# Mutating an antibody Fv against a YgiT-type zinc finger domain protein

The target, a YgiT-type zinc finger domain protein: MKCMYCQGEMERGTAPFHIDRKSYHLMLDTIPAWVCAQCGEVYFDEAEADTIQQIIRAVDEKTEKMSVSV

The starting Fv, with heavy and light chains each numbered sequentially: VH: QVQLVQSGAEVKKPGASVKVSCKASGYTFTNSFINWVRQAPRQGLEWMGMIATGFDTIRYAQKFKDRVTMTRDTSTSTVYMELSSLRSEDTAVYYCARHYLRNGLLRLDYWGQGTLVTVSS VL: DIVMTQTPLSLSVTPGQPASISCRSSESVLERNGFSLLYWYLHKPGQPPQLLIYLASFQASGVPDRFSGSGSGTDFTLKISRVEAEDVGVYYCMQESEDSITFGGGTKVEIK

Predicted complex (target, then binder):
């Protein structure tokens, strides 16, 4: 499988995932992924992407509850 | 926190060039593409191209390939987009937007504030 | 380049009612590892565009659950289950191919 950006080989491995949100920063260190050996482009399979979104949704909901009172 | 800050508004005459800057902060600059997207008055978003900030890949939209040049300066975490041979149709707000390579899910997740370029005689 | 066609061009919606926006591509949107490289953005007046939906169906950071995306191949849909006043703006679909990015023409959503 070839990287669409640099034509490097996509290798099965792991990658970190991180995202900056308004009220928090999330880092997941070791997520199964396809990683370009040349440029580092990352692709997550549907199962990993769904899991990451579920985690983000849960943290969004919890942090929103902590900040709703004015 | 991720931030893209663009240079200020510009007024140009037809036939001139404009160079818009986009300074990135809050992430590892070299792990990205910076995309340029414009919006002319009463029109939609139009992708102009992208430049890798950590390796030698630049892609220009076919419409702009003969007039656009994108460059980067890693020492200042800044990308530049230069559009030459300006026409009145190039009047638009120009945005830079990030694609972070170490994340694989998101595209164009952070945008600059936009730079208005006005081309008038 | 792939042409992305959005319908309708504009929507005038009573608050609390659903809205649906269609995005059709001239050729199949690229898939990577089972994900369509198809994205939805909201451009509110006076702000830069905001990512709403990534990979056709996943909600971006801070996006309310009332926004959902679906579709594959050439046909994609953004749904807003209950439109609120803050949802006013122009919605764009976007596709990423190996060598280019293309936005749809936009769908203006406003409150009537």
């Amino acid at each position: 499988m070839k990287c669409m950006y640099c034509q490097g080989e996509m290798e099965r491995g792991t990658a970190p995932f991180h995202i900056d949100r308004k009220s928090y920063h999330l880092m997941l260190d070791t997520i199964p992924a396809w990683v370009c050996a040349q440029c580092g482009e990352v692709y997550f399979d549907e199962a990993e992407a769904d899991t990451i979104q579920q985690i983000i949704r849960a943290v969004d909901e919890k942090t929103e509850k902590m900040s709703v009172s004015v | 926190q991720v931030q893209l800050v663009q240079s200020g508004a510009e007024v140009k005459k037809p036939g001139a060039s404009v160079k818009v800057s986009c300074k990135a902060s809050g992430y590892t600059f070299t792990n990205s593409f910076i995309n340029w997207v414009r919006q002319a008055p009463r029109q939609g978003l139009e992708w102009m191209g992208m430049i890798a900030t950590g390796f030698d890949t630049i892609r220009y939209a076919q419409k702009f390939k003969d007039r656009v040049t994108m460059t980067r300066d890693t020492s200042t975490s800044t990308v530049y987009m230069e559009l030459s041979s300006l026409r009145s149709e190039d009047t638009a707000v120009y945005y830079c937007a990030r694609h972070y390579l170490r994340n694989g899910l998101l595209r164009l997740d952070y945008w600059g504030q936009g730079t208005l370029v006005t081309v008038s005689s | 380049d792939i042409v992305m066609t959005q319908t309708p061009l504009s929507l005038s919606v009573t608050p609390g009612q659903p809205a649906s926006i269609s995005c059709r591509s001239s050729e199949s949107v690229l898939e990577r590892n089972g994900f369509s490289l198809l994205y939805w953005y909201l451009h509110k007046p006076g702000q830069p565009p905001q990512l709403l939906i990534y990979l056709a169906s996943f909600q971006a950071s801070g996006v309310p659950d009332r926004f959902s995306g679906s579709g594959s191949g050439t046909d994609f849909t953004l749904k807003i289950s209950r439109v609120e006043a803050e949802d006013v703006g122009v919605y764009y679909c976007m596709q990423e191919s190996e060598d280019s990015i293309t936005f749809g023409g936009g769908t203006k959503v406003e409150i009537k």

Every structure and binding outcome here is predicted from a modeled interface, not measured.

## Heavy T53P, R102G and L106T

How does one CDR-H2 mutation fare alongside two in CDR-H3?

The variant outperforms the start in silico, and all three mutations carry forward. Heavy T106 packs against and hydrogen-bonds to target Y5, where leucine made no steady contact, while heavy R107 loses its bond to that tyrosine. Heavy F33 gains target C6, and heavy N103 gains target H18. Heavy P53 and G102 make no steady contact but may reshape their loops.

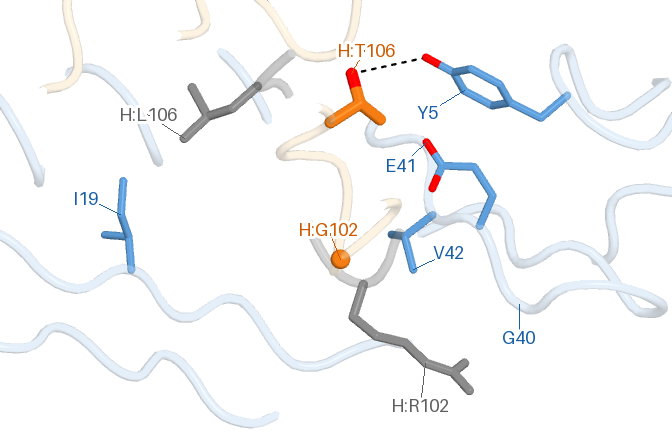
Heavy R102G and L106T near target Y5 and G40, with old side chains gray, new ones orange and target residues blue. Throughout, dashed lines are the polar contacts of just the one model drawn; the text follows the consensus of the predictions, so the two can differ.

## Heavy N103D and light E96I

What if CDR-H3 gains an acid while CDR-L3 loses one?

Computed binding is about unchanged, and neither mutation is kept. Hydrogen bonds from heavy 103 to target H18 and light 96 to target Y5 disappear. New contacts may compensate: light F35 reaches target I56, and the light S57 backbone bonds to target R21.

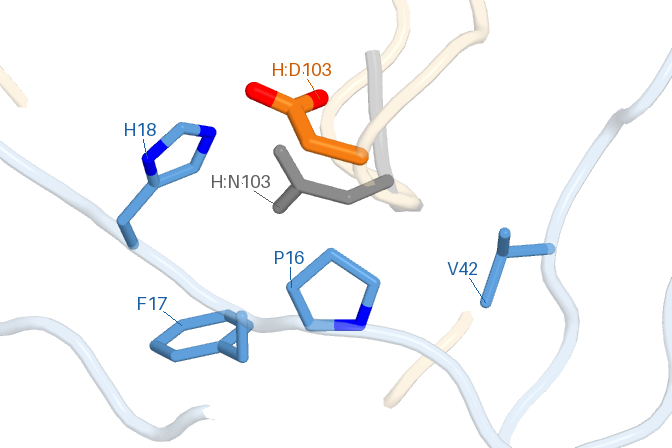
Heavy N103D near target P16, H18 and V42.

## Light L30G and N33R

What comes of shrinking one CDR-L1 side chain and enlarging another?

The calculation strongly disfavors this variant and cannot place it reliably. Light L30 covered target M4, and light N33 hydrogen-bonded to the backbone of target V42 and F44. Glycine probably forfeits the packing, and arginine may be too long for those bonds.

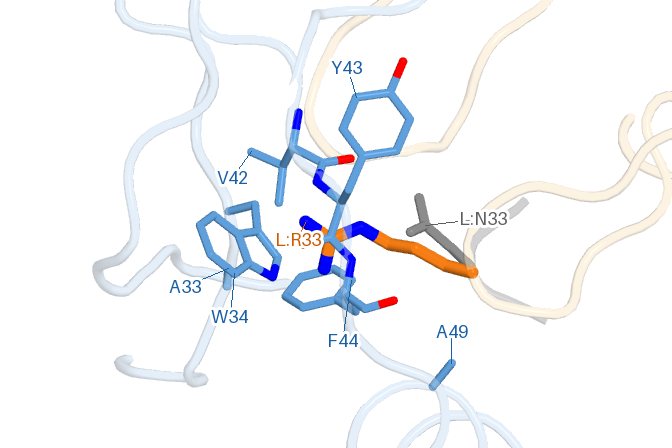
Light N33R, overlaid on the earlier pose, near target V42, Y43 and F44.

## Light G34D, F35A and F58W

How does CDR-L1 take an added acid and a removed ring when CDR-L2 gains tryptophan?

Computed binding goes down, and the pose is uncertain. Light G34 and F35 both contacted target Q53, while light F58 lay against target I19, R21 and I56. Lost packing or added bulk could be responsible.

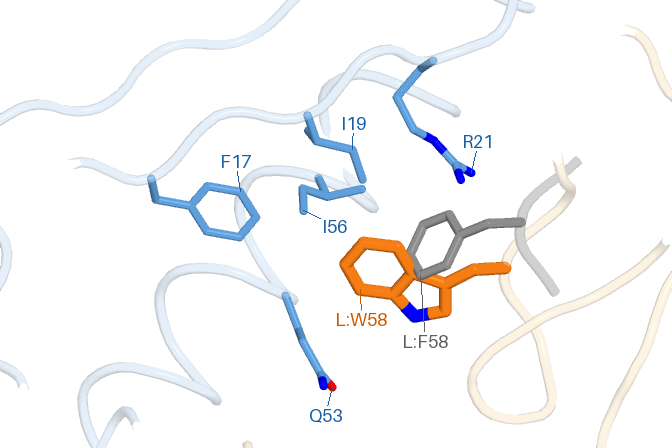
Light F58W near target I19, R21 and I56.

## Heavy F55G, L101N and N103D

What if the heavy loops shed two hydrophobic side chains and gain an acid?

The variant underperforms badly in silico, with no dependable pose. Heavy F55 covered target Q38 and C39, and heavy L101 touched target Y5. Losing these contacts seems a likelier cause than heavy N103D, which was tolerated earlier.

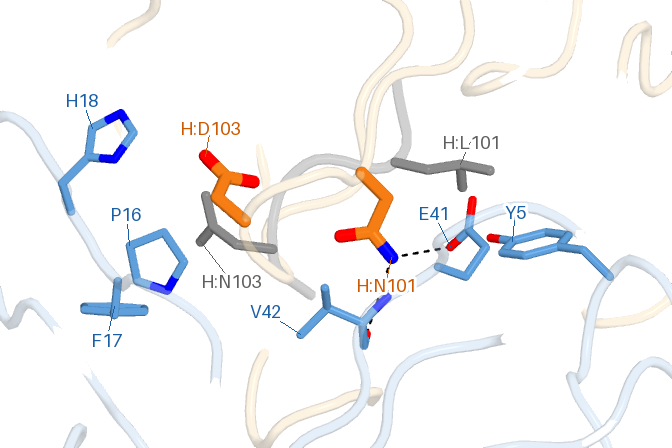
Heavy N103D and L101N near target Y5, H18 and E41.

## Heavy F55L, light R32N and light S97D

How do two smaller side chains combine with a CDR-L3 aspartate?

They are disfavored by the calculation. Heavy L55 trades target C39 for C6, which heavy F33 loses. Light N32 keeps target Y43 but not M4, and light 97 still only grazes target M4. Thinner packing may explain the drop.

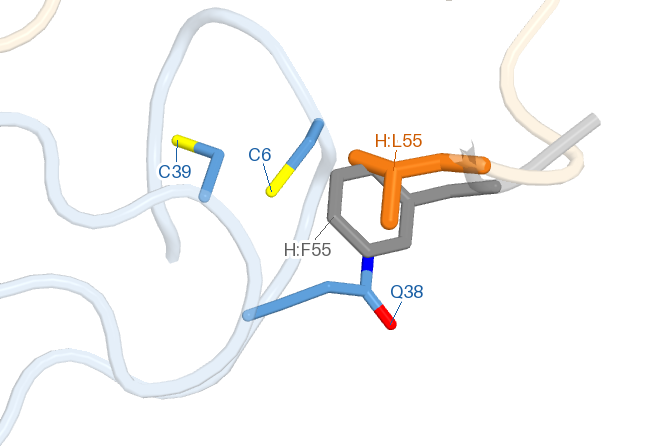
Heavy F55L near target C6, Q38 and C39.

## Heavy N103Q, heavy L105F and light E96I

What happens when two CDR-H3 residues grow and CDR-L3 loses an acid?

Computed binding falls sharply, and no reliable pose emerges. Heavy N103 bonded to target H18, and heavy L105 rested on target F17 and I19. Since light E96I was tolerated before, crowding along this target strand is plausible.

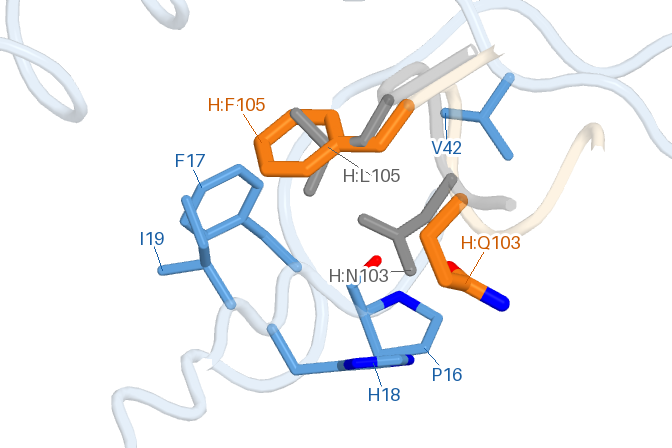
Heavy N103Q and L105F near target F17, H18 and I19.

## Heavy G104D and light S97N

Does enlarging a small residue in each third CDR matter?

The pair underperforms in silico. Heavy G104 brushed target E41 and V42, whereas aspartate makes no steady contact, and light 97 remains peripheral. Despite new packing elsewhere, light E96 loses target M4 and its hydrogen bond to target Y5, suggesting a shifted fit.

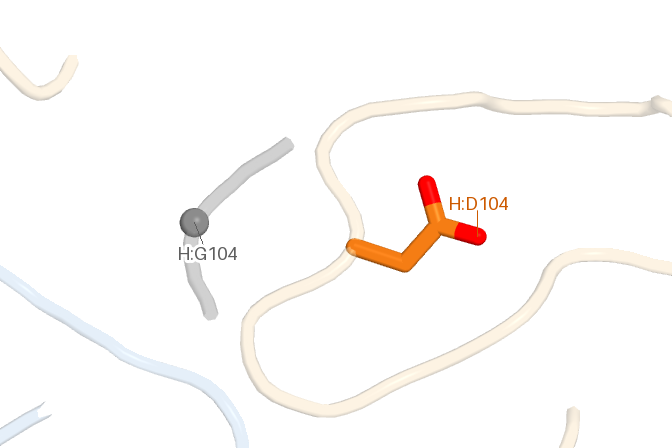
Heavy G104D, with the old binder overlaid on the new pose and no target residue near enough to draw.

## Heavy L105E, heavy T106D and light F58R

What do three new charges do?

The calculation strongly disfavors them and leaves the pose unresolved. Heavy L105 and light F58 both touched target I19, and heavy T106 bonded to target Y5. Burying charges against these largely nonpolar side chains is probably costly.

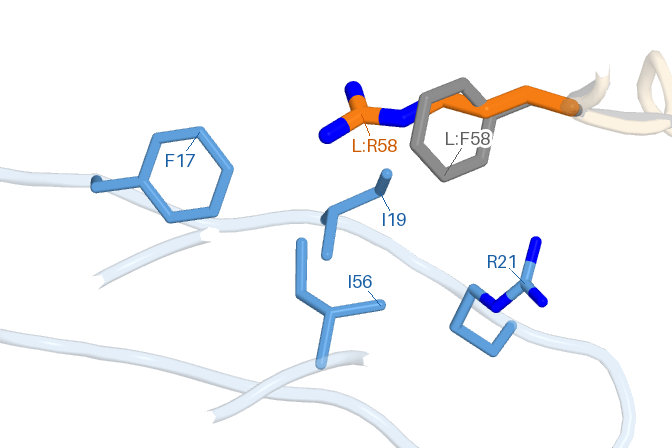
Light F58R, overlaid on the earlier pose, near target I19, R21 and I56.

## Light N33M and F58R

How do methionine in CDR-L1 and arginine in CDR-L2 compare with the best design so far?

Computed binding drops steeply, without a trustworthy pose. Methionine lacks the amide of light N33, which bonded to the target backbone, and light R58 may repel target R21.

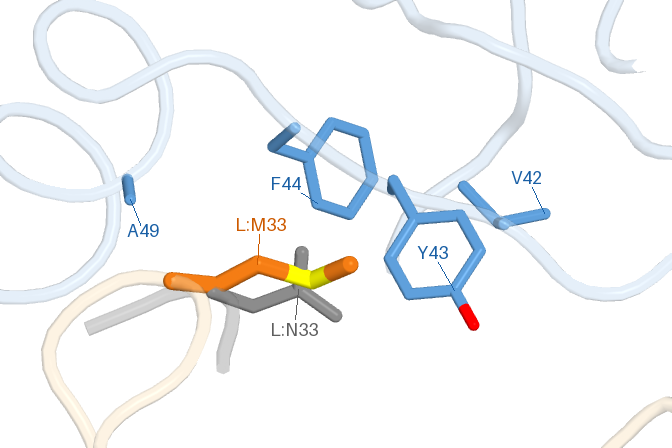
Light N33M, overlaid on the earlier pose, near target V42, Y43 and F44.

## Heavy L105T and light S57A

What follows from trimming side chains in CDR-H3 and CDR-L2?

Computed binding goes up, making this the best design so far. Heavy T105 only skims target F17 and I19, where leucine packed, but heavy N103 now pairs backbone to backbone with target H18. Light A57 bonds through its backbone to target R21, which serine merely grazed, and heavy F33 and F55 gain target C39 and C6, respectively. Smaller side chains may let the backbones approach, though neither mutation is tested alone.

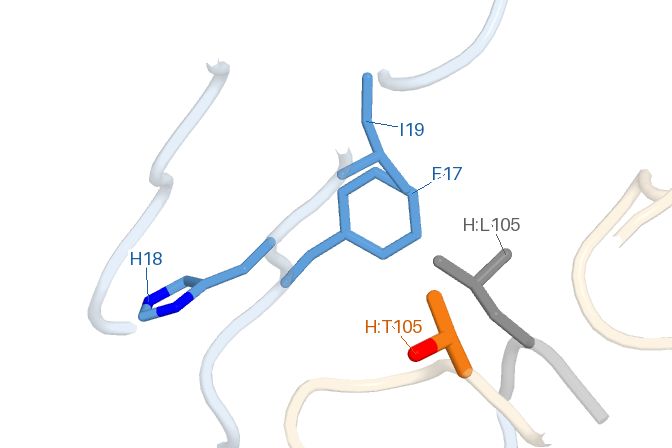
Heavy L105T near target F17, H18 and I19.

## Heavy L101K, light L30F and light F58L

What if CDR-H3 gains lysine while two light positions swap leucine and phenylalanine?

The variant is disfavored by the calculation. Heavy K101 and light F30 keep target Y5 and M4, respectively, but light L58 no longer reaches target I56. Hydrogen bonds from heavy N103 and T106 also vanish, so the cost may be spread widely.

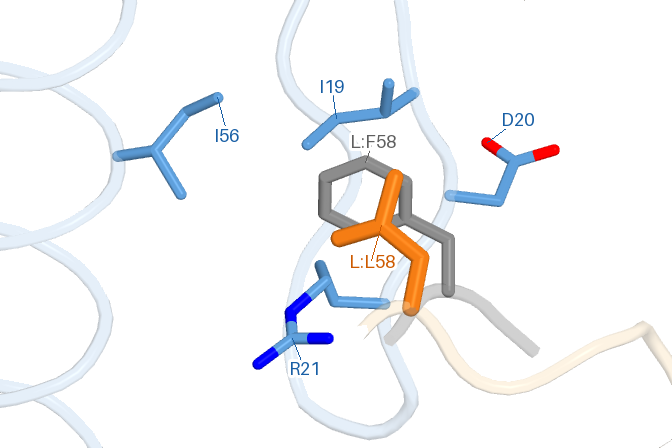
Light F58L near target I19, R21 and I56.

## Light R32W, Y54F and F58W

How do two tryptophans and a removed framework hydroxyl fare?

They underperform by a wide margin in silico. Both tryptophans preserve the earlier packing, but light 32 loses a salt bridge to target E41, and light 54 trades its hydrogen bonds with target D20 for contact with target I19. Aromatic bulk apparently cannot replace these polar links.

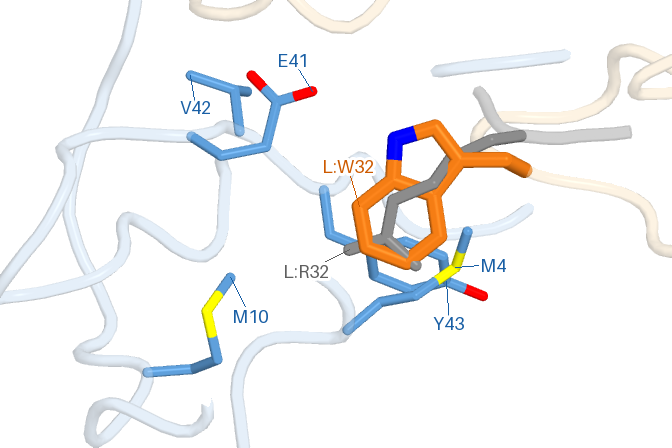
Light R32W near target M4, E41 and Y43.

## Heavy F55E, heavy G104D and light N33R

What results from adding a charge to each of three loops?

Computed binding goes far down, and the placement is unreliable. Glutamate may suit target C6 and C39 less than the heavy F55 ring did. The other two mutations both appeared in earlier disfavored variants, so the cause remains ambiguous.

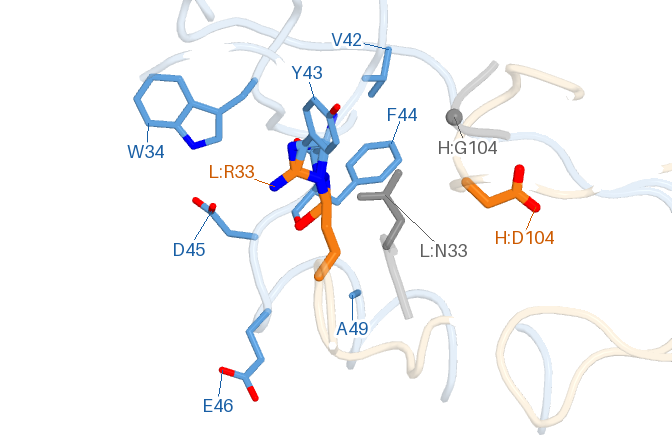
Light N33R and heavy G104D near target V42, Y43 and F44.

## Heavy N31K, T57S and N103D

What does one polar mutation in each heavy CDR do?

The calculation favors this variant, which becomes the best design so far. Heavy K31 hydrogen-bonds to the target Q38 backbone, where asparagine had no steady contact. Heavy S57 keeps target C6 and adds a bond to the target Y5 backbone. Heavy D103 gives up target H18 for P16, and some packing is lost elsewhere. The new bonds may outweigh those losses.

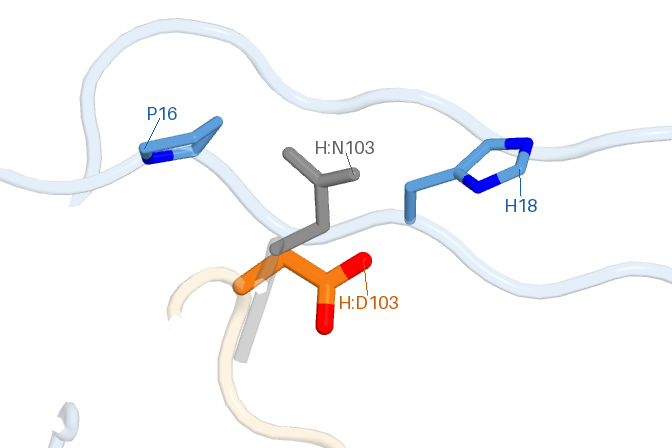
Heavy N103D near target P16 and H18.

## Light Y54D, F58V and E96A

What happens when three light side chains shrink?

The variant greatly underperforms in silico and is dropped. Light 54 loses target D20, light 58 loses target R21, and light 96 loses target Y5. New bonds from the CDR-H3 backbone to target E41 apparently cannot compensate.

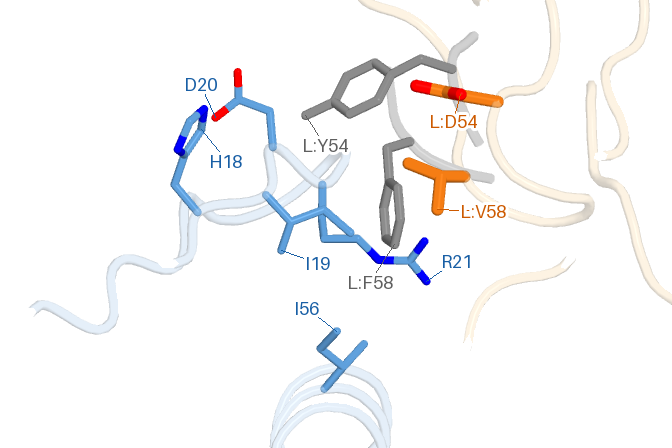
Light F58V and Y54D near target I19, D20 and R21.

## Heavy N31K, T53P, T57S, R102G, N103D, L105T and L106T with light S57A

The overall best design carries these mutations and far outperforms the start in silico, with moderate confidence in its modeled interface.

Its sequence: VH: QVQLVQSGAEVKKPGASVKVSCKASGYTFTKSFINWVRQAPRQGLEWMGMIAPGFDSIRYAQKFKDRVTMTRDTSTSTVYMELSSLRSEDTAVYYCARHYLGDGTTRLDYWGQGTLVTVSS VL: DIVMTQTPLSLSVTPGQPASISCRSSESVLERNGFSLLYWYLHKPGQPPQLLIYLAAFQASGVPDRFSGSGSGTDFTLKISRVEAEDVGVYYCMQESEDSITFGGGTKVEIK

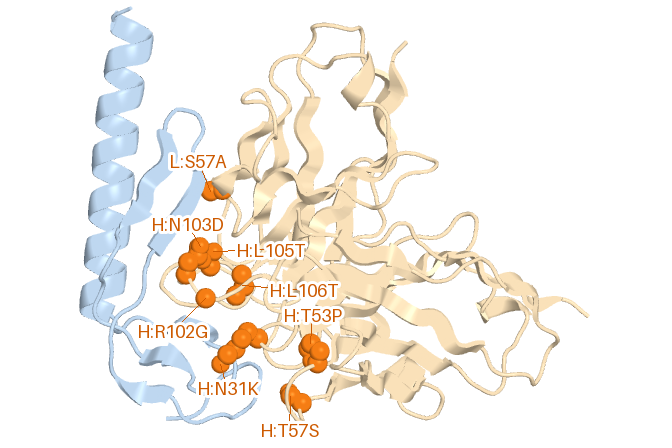
The final complex, with the target pale blue, the binder pale orange and mutated side chains as orange spheres.

What does this target want from a binder? Because mutations always come in groups, preferences at single positions are inferences.

Around target Y5, C6 and C39, the predictions favor aromatic rings at heavy 33 and 55, with threonine at heavy 106. Nearby, heavy K31, S57 and R59 supply hydrogen bonds to the target backbone. Along target F17 to I19, compact residues are favored: glycine at heavy 104 and threonine at heavy 105, with asparagine or aspartate at heavy 103.

On the light chain, the predictions favor leucine at 30 against target M4, arginine at 32 opposite target E41, and a short amide at 33 for the backbone of target V42 and F44. They also favor tyrosine at light 54 for target D20, a small residue at light 57, and phenylalanine at light 58 over target I19 and R21.

The calculation disfavors every variant that replaces heavy F55 or light R32, N33, Y54 or F58, and every one that adds bulk or negative charge at heavy 104 to 106.